Student: The target is a UspA domain-containing protein from Filifactor: MENIMVCVTGQMQCKRLLSYALDLQKDKEQEVYLVHVSVTENKNFTDSMDALEYLYDQAVKNGASLSVLKPKTTILDTLVDFIKKNHVVSVVMGETREAISENSMIERLKKKAKESDMEIEIHIVKK

The starting minibinder is: SLEDRALLLIDLAVRILEEYAKKDPSPEIRELLQGVPVAIRVLRRAIESGDDDLIEYIIESMIEVLSQINEDGDDEIILLFQ

Here is the predicted structure of the unmutated complex.
């Protein structure tokens, strides 16, 4: 299986990222995972549950699966574990404000995945 | 089972909502209470789809919030989910 991961990290660009991932989908047997990494700062309970309901509805509407990950270690390790477990070959992410930090994150993610014999494509979707 | 735990949590959450419908809670408690119905909706959807990871995430989040709301009954909540 060559599955697709859409990483939503604090951005309300869910529709655009999911649309991009669906366009990447070559085979209906490929799973699309909408992945939300839950960090506990900056959100109250009500806002968190509203966001979760929105993400769940978007996943169901588009035939994707929602996964909420709580980092036990680093965010990078958490993402790599998900990529390995779910046979992800394409990662779709939104653009960040800090392009230099973004490039370092992308290279570190690819390196960690390759250390586990995985080759991934990372797609940065612009605004 | 995980589903049984989720259904018990929903029953507890509904009881707390009904109790606080008769009260005038602090703004802090009222804000927490606003999210409880939303959490119940998403939890029921997760149960229907058999999404165990999402069920566990919502259960953990709800236990934390309900413990804050029901300070006098913290032991009962802990025992229910231990």
């Amino acid at each position: 299986m060559e599955n697709i991961m859409v990483c939503v990290t604090g951005q309300m660009q869910c529709k655009r990222l999911l649309s991009y991932a669906l366009d990447l989908q070559k085979d209906k047997e490929q799973e699309v995972y909408l992945v939300h990494v839950s960090v506990t700062e900056n959100k109250n309970f009500t806002d968190s549950m509203d966001a979760l309901e929105y993400l769940y509805d978007q996943a169901v509407k588009n035939g994707a699966s929602l996964s909420v990950l709580k980092p036990k270690t680093t965010i990078l390790d958490t993402l790599v574990d998900f990529i390995k477990k779910n046979h992800v070959v394409s990662v779709v992410m939104g653009e960040t404000r800090e392009a230099i930090s973004e490039n370092s994150m992308i290279e570190r993610l690819k390196k960690k995945a390759k250390e586990s014999d995985m080759e991934i494509e990372i797609h940065i979707v612009k605004k | 089972s995980l589903e049984d735990r989720a259904l018990l949590l929903i029953d507890l959450a509904v009881r707390i909502l009904e109790e606080y419908a008769k009260k005038d809670p602090s703004p802090e408690i009222r804000e927490l209470l606003q999210g409880v119905p939303v959490a119940i909706r998403v939890l029921r959807r997760a149960i229907e789809s058999g999404d165990d990871d999402l069920i566990e995430y919502i259960i953990e989040s709800m236990i934390e919030v309900l413990s804050q709301i029901n300070e006098d009954g913290d032991d009962e909540i802990i025992l229910l989910f231990q």

Tutor: All structures and binding outcomes here come from computation, not measurement.

Student: What happens when the binder gets G35W and A39M?

Tutor: Predicted binding is far weaker than for the starting design. In the binder's second helix, G35 makes a backbone hydrogen bond with the target's T46, and A39 rests against target M49. The mutant cannot be placed reliably, which suggests that this close approach leaves too little room for one or both larger side chains.

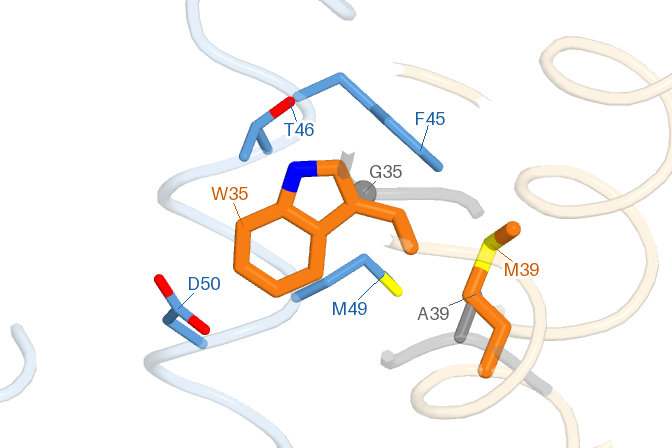
G35W and A39M near target F45, T46, M49 and D50, with old side chains gray, new ones orange and target residues blue. Here and below, any dashes link polar atoms that lie close in one sampled model; only those that persist from model to model count as bonds in the text.

Student: What about R41A with I58A?

Tutor: That scores far below the start. Binder R41 forms a salt bridge with target E53, and I58, in the third helix, lies against target L52. Neither alanine keeps a lasting contact, and the binder sits differently. Either loss could be responsible.

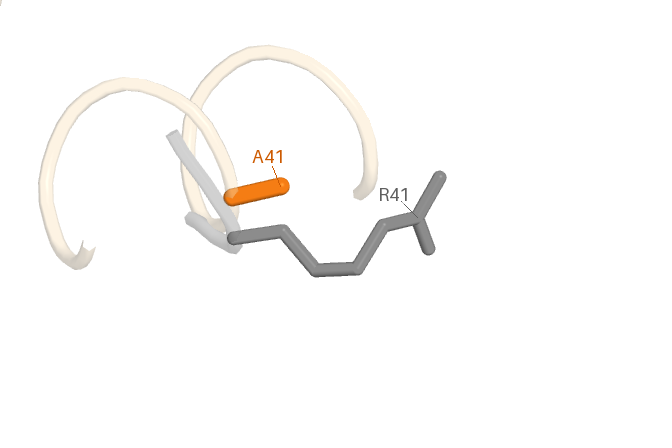
R41A, with the old binder laid onto the new pose and no target residue close enough to draw.

Student: And L32N with I58F?

Tutor: The pair is computed to be very unfavorable, with no dependable binding arrangement. Binder L32 only grazes target F45 and T46, but asparagine could disturb the binder's own packing. At 58, a rigid ring may fit poorly against target L52.

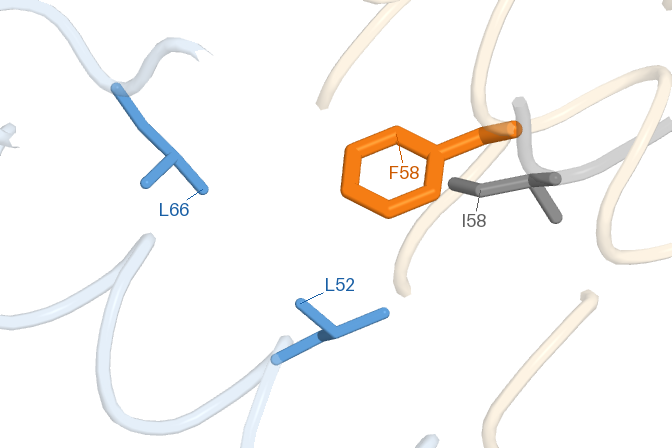
I58F near target L52 and L66.

Student: How do V42I and L54A fare?

Tutor: They come out behind in the prediction. Binder V42 contacts target L52 and E53, and isoleucine also reaches M49 and Y56. But alanine at 54 gives up leucine's contacts with target L52 and Y56, touching V68 instead. The binder's hydrogen bonds from S49 to target Y56 and from Y57 to target S38 vanish too, perhaps outweighing the gains.

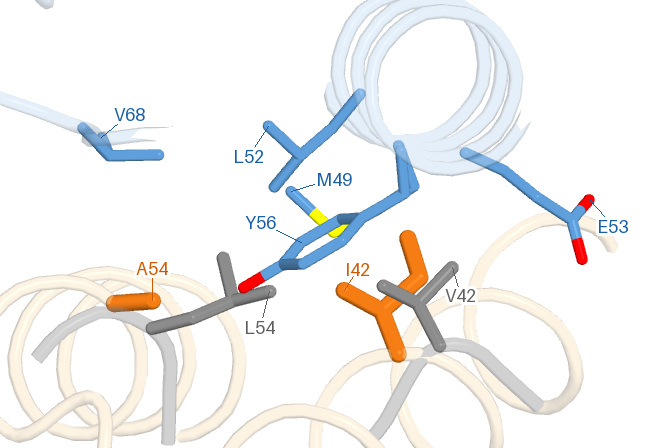
V42I and L54A among target M49, L52, E53, Y56 and V68.

Student: Suppose we take V38K and R41V.

Tutor: This mutant is a poorer predicted binder. Binder V38 lies against target M49 and E53, whereas lysine turns to T46 and forms a salt bridge with D50. Valine at 41 loses the salt bridge to target E53, and binder L54 and I58 lose contact with target L52. The new charge pair apparently cannot compensate.

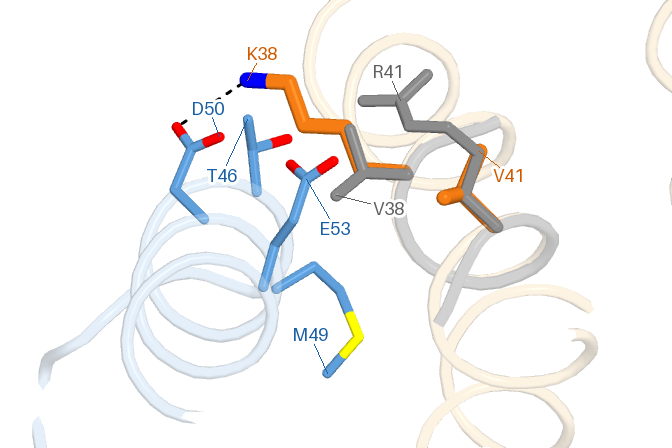
V38K and R41V near target T46, M49, D50 and E53.

Student: What do M62K and V65N do?

Tutor: Predicted binding is much weaker, and the complex becomes uncertain. Both sit in the binder's third helix, where V65 rests against target F45 and M62 brushes it. Charged or polar groups are probably poor partners for that hydrophobic ring.

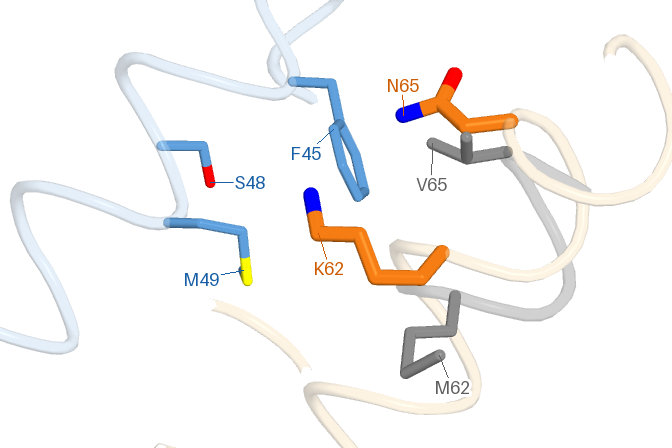
M62K and V65N near target F45, S48 and M49.

Student: What about E31Y with I78E?

Tutor: This scores above the start and becomes the best design so far, so both changes carry forward. Binder E31 hydrogen-bonds to target N44 and, through a backbone bond, to T46. Tyrosine keeps the latter, lies along N44, T46 and D47, and hydrogen-bonds to D47. Binder L32 gains a backbone hydrogen bond with target T46, and S61 and M62 settle against target F45, though binder S49 loses its bond to target Y56. Position 78, in the fourth helix, has no lasting target contact either way, so tyrosine is the likelier contributor, although it is not tested alone.

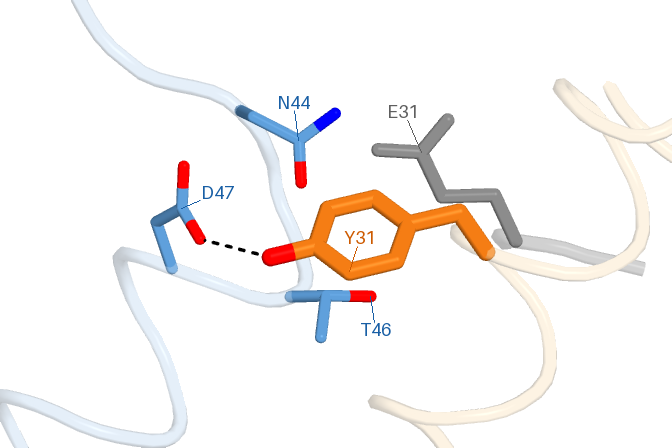
E31Y beside target N44, T46 and D47.

Student: Starting from that design, how do L32H and L54R do?

Tutor: They come out far behind in the prediction. Histidine at 32 loses the backbone hydrogen bond to target T46. Arginine at 54 still meets target Y56 and hydrogen-bonds to the backbone of L66, but abandons L52. That bond may be a poor trade for hydrophobic contact.

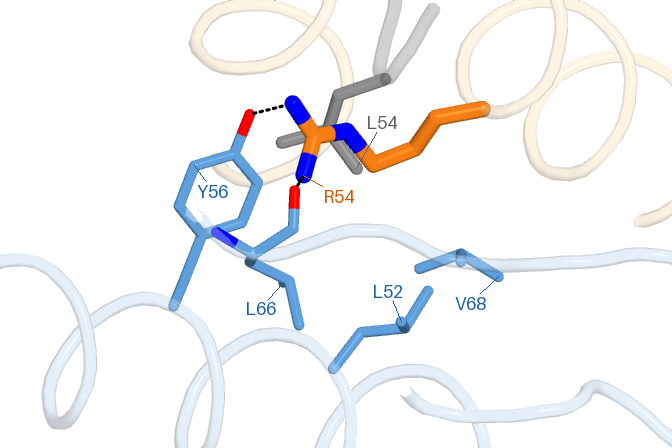
L54R near target L52, Y56, L66 and V68.

Student: And G35E with V42R?

Tutor: The combination is computed to be strongly unfavorable, and no trustworthy complex emerges. Binder G35 lies close against target T46, and V42 against L52 and E53. Long charged side chains could crowd either spot, and glutamate may also be repelled by target D47 and D50.

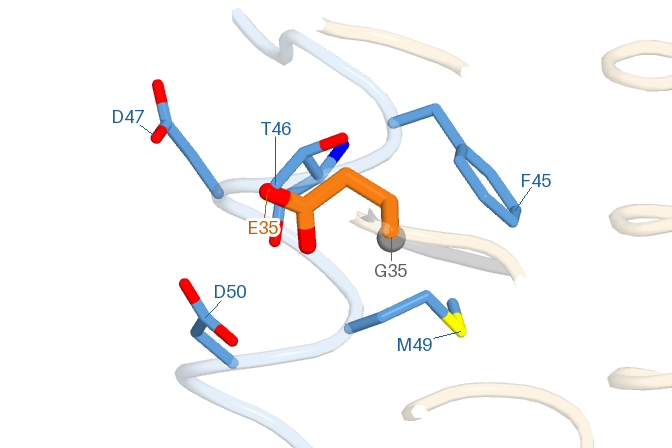
G35E, laid onto the earlier design's pose, near target F45, T46, D47, M49 and D50.

Student: What if V42R is paired with Y57W instead?

Tutor: It scores far below the best design so far, again without a reliable placement. Binder Y57 hydrogen-bonds to target S38 and contacts L52, V68 and K70; tryptophan is bulkier and lacks the hydroxyl. V42R is a shared suspect, but is never tested alone.

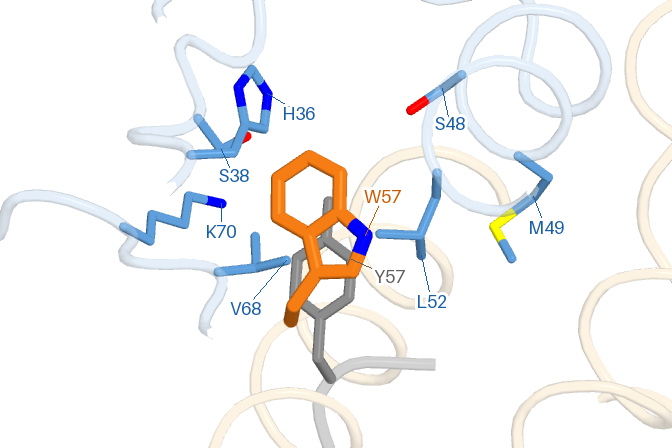
Y57W among target H36, S38, S48, M49, L52, V68 and K70.

Student: How about R41N and I58Y?

Tutor: This is a much poorer predicted binder, with its position on the target unresolved. Asparagine cannot replace the salt bridge to target E53, and tyrosine puts a large ring where isoleucine meets target L52. Both smaller and aromatic replacements at 58 accompany large predicted losses, hinting that shape matters there.

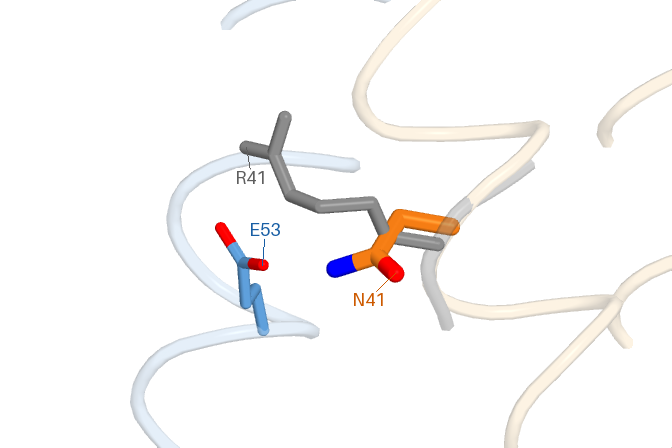
R41N, laid onto the earlier design's pose, near target E53.

Student: And R41H with S49T?

Tutor: Predicted binding is weaker. Histidine still touches target E53 but makes no salt bridge, while serine and threonine at binder position 49 both just skim target Y56. The lost charge pair is the more plausible cause.

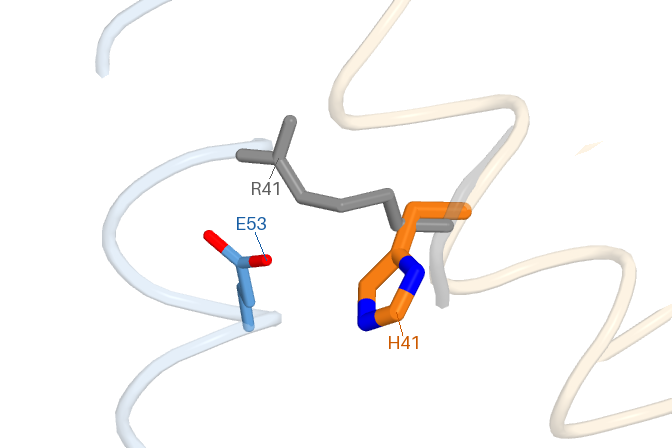
R41H beside target E53.

Student: What comes of L32V and S61E?

Tutor: The mutant comes out ahead in the prediction and is now the best design so far, with both changes kept. Valine at 32 preserves the backbone hydrogen bond to target T46. At 61, serine's contact with target F45 gives way to glutamate's salt bridges with K43 and K70, plus contact with M49. An acid suits those lysines and probably helps, though valine may contribute too.

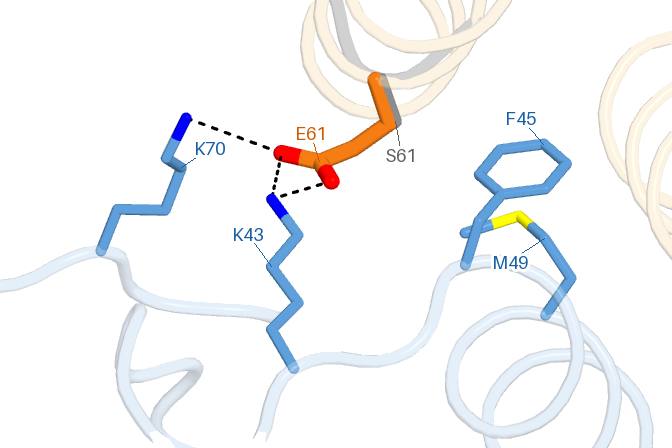
S61E near target K43, F45, M49 and K70.

Student: What do E28K and Q34E do to that design?

Tutor: Predicted binding is essentially unchanged, so neither is kept. Binder position 28 has no lasting target contact with either charge, and 34 only brushes target T46 before and after. Binder Y31 loses some contact with target D47, at no evident cost.

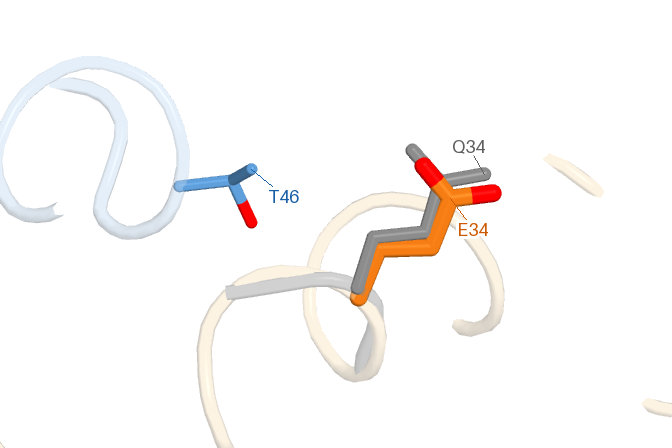
Q34E near target T46.

Student: And L54V with V65L?

Tutor: These are computed to be unfavorable. Leucine at 65 still meets target F45, but the shorter valine at 54 loses target L52 and only grazes Y56 and L66. Binder D51 gains a hydrogen bond to target Y56, while E61 loses its salt bridge to target K43. Leucine's reach at 54 seems useful.

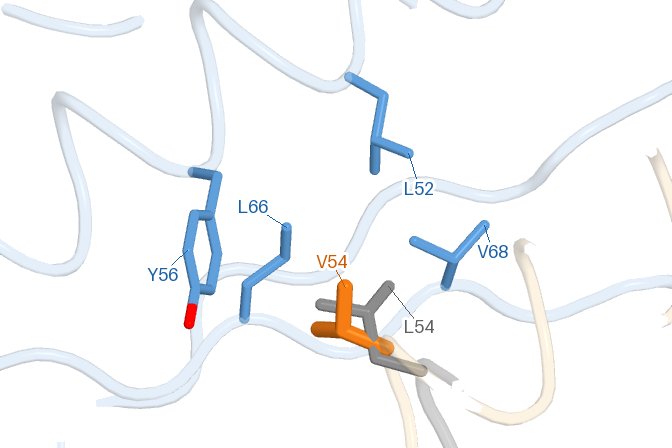
L54V near target L52, Y56, L66 and V68.

Student: How do Q34R and Y57M compare?

Tutor: They score below the best design so far. Arginine at 34 loses only a faint contact with target T46. Methionine at 57 keeps target V68 but loses L52, K70 and the hydrogen bond to S38. Binder L54 and I58 also slip off target L52, so despite new contacts elsewhere, the tyrosine appears to help seat the third helix.

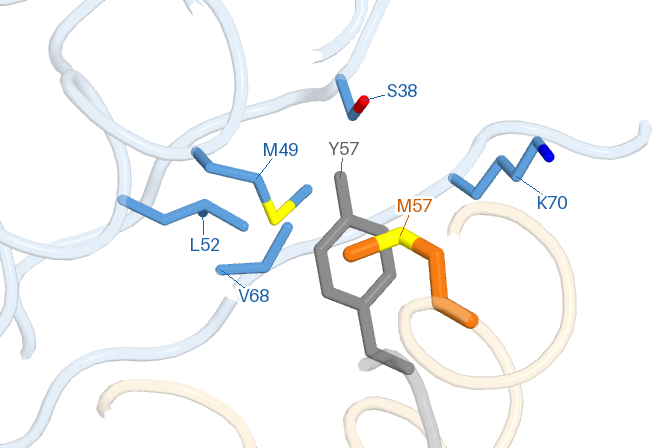
Y57M among target S38, M49, L52, V68 and K70.

Student: What about L2V and S49A?

Tutor: The prediction is about level, and neither is carried forward. Position 2, in the binder's first helix, makes no lasting target contact. Alanine at 49 skims target Y56 as serine does, so the hydroxyl seems dispensable here.

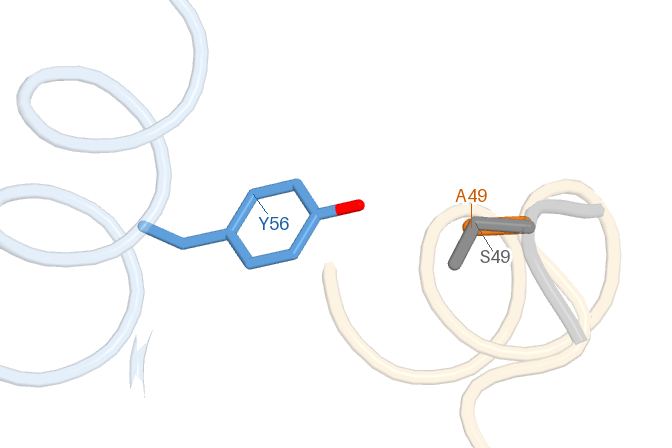
S49A near target Y56.

Student: And V32Y with V38Y?

Tutor: Predicted binding is far weaker. Tyrosine at 32 loses the backbone hydrogen bond to target T46. At 38, tyrosine keeps target M49 but trades E53 for T46 and D50. Binder Y31 also loses its side-chain contacts with target T46 and D47, suggesting that the added bulk displaces this end of the helix.

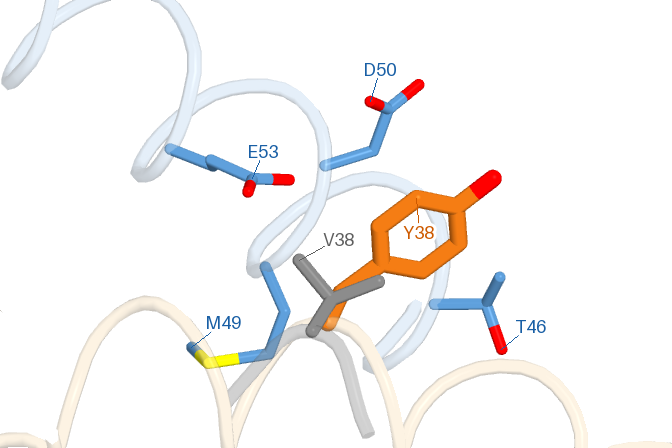
V38Y near target T46, M49, D50 and E53.

Student: Which design is best overall, then?

Tutor: The one carrying E31Y, L32V, S61E and I78E. It is a far better predicted binder than the start, with a confidently modelled interface: SLEDRALLLIDLAVRILEEYAKKDPSPEIRYVLQGVPVAIRVLRRAIESGDDDLIEYIIEEMIEVLSQINEDGDDEIELLFQ

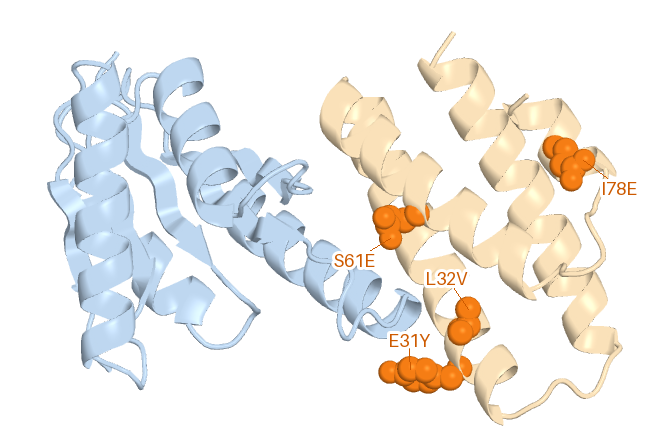
The final complex, with the target pale blue, the binder pale orange and side chains that differ from the start as orange spheres.

Student: So what does this target want from a binder?

Tutor: The changes come in pairs, so individual preferences are inferences. On the binder's second helix, the predictions favor tyrosine at 31 along target N44, T46 and D47, and valine or leucine at 32. They favor small G35 and A39, with compact V38 and V42, against target T46, M49, L52 and E53. R41 pairs with target E53, and R45, never varied, with D57.

On the third helix, they favor binder L54 and I58 against target L52, Y57 bonded to target S38, and hydrophobic M62 and V65 against target F45. Binder E60 and E61 both pair with target K70, and E61 also reaches K43.

They disfavor adding bulk where the second helix lies close, shortening L54, replacing R41, Y57 or I58, and putting charged or polar side chains against the hydrophobic patch of target F45, M49 and L52.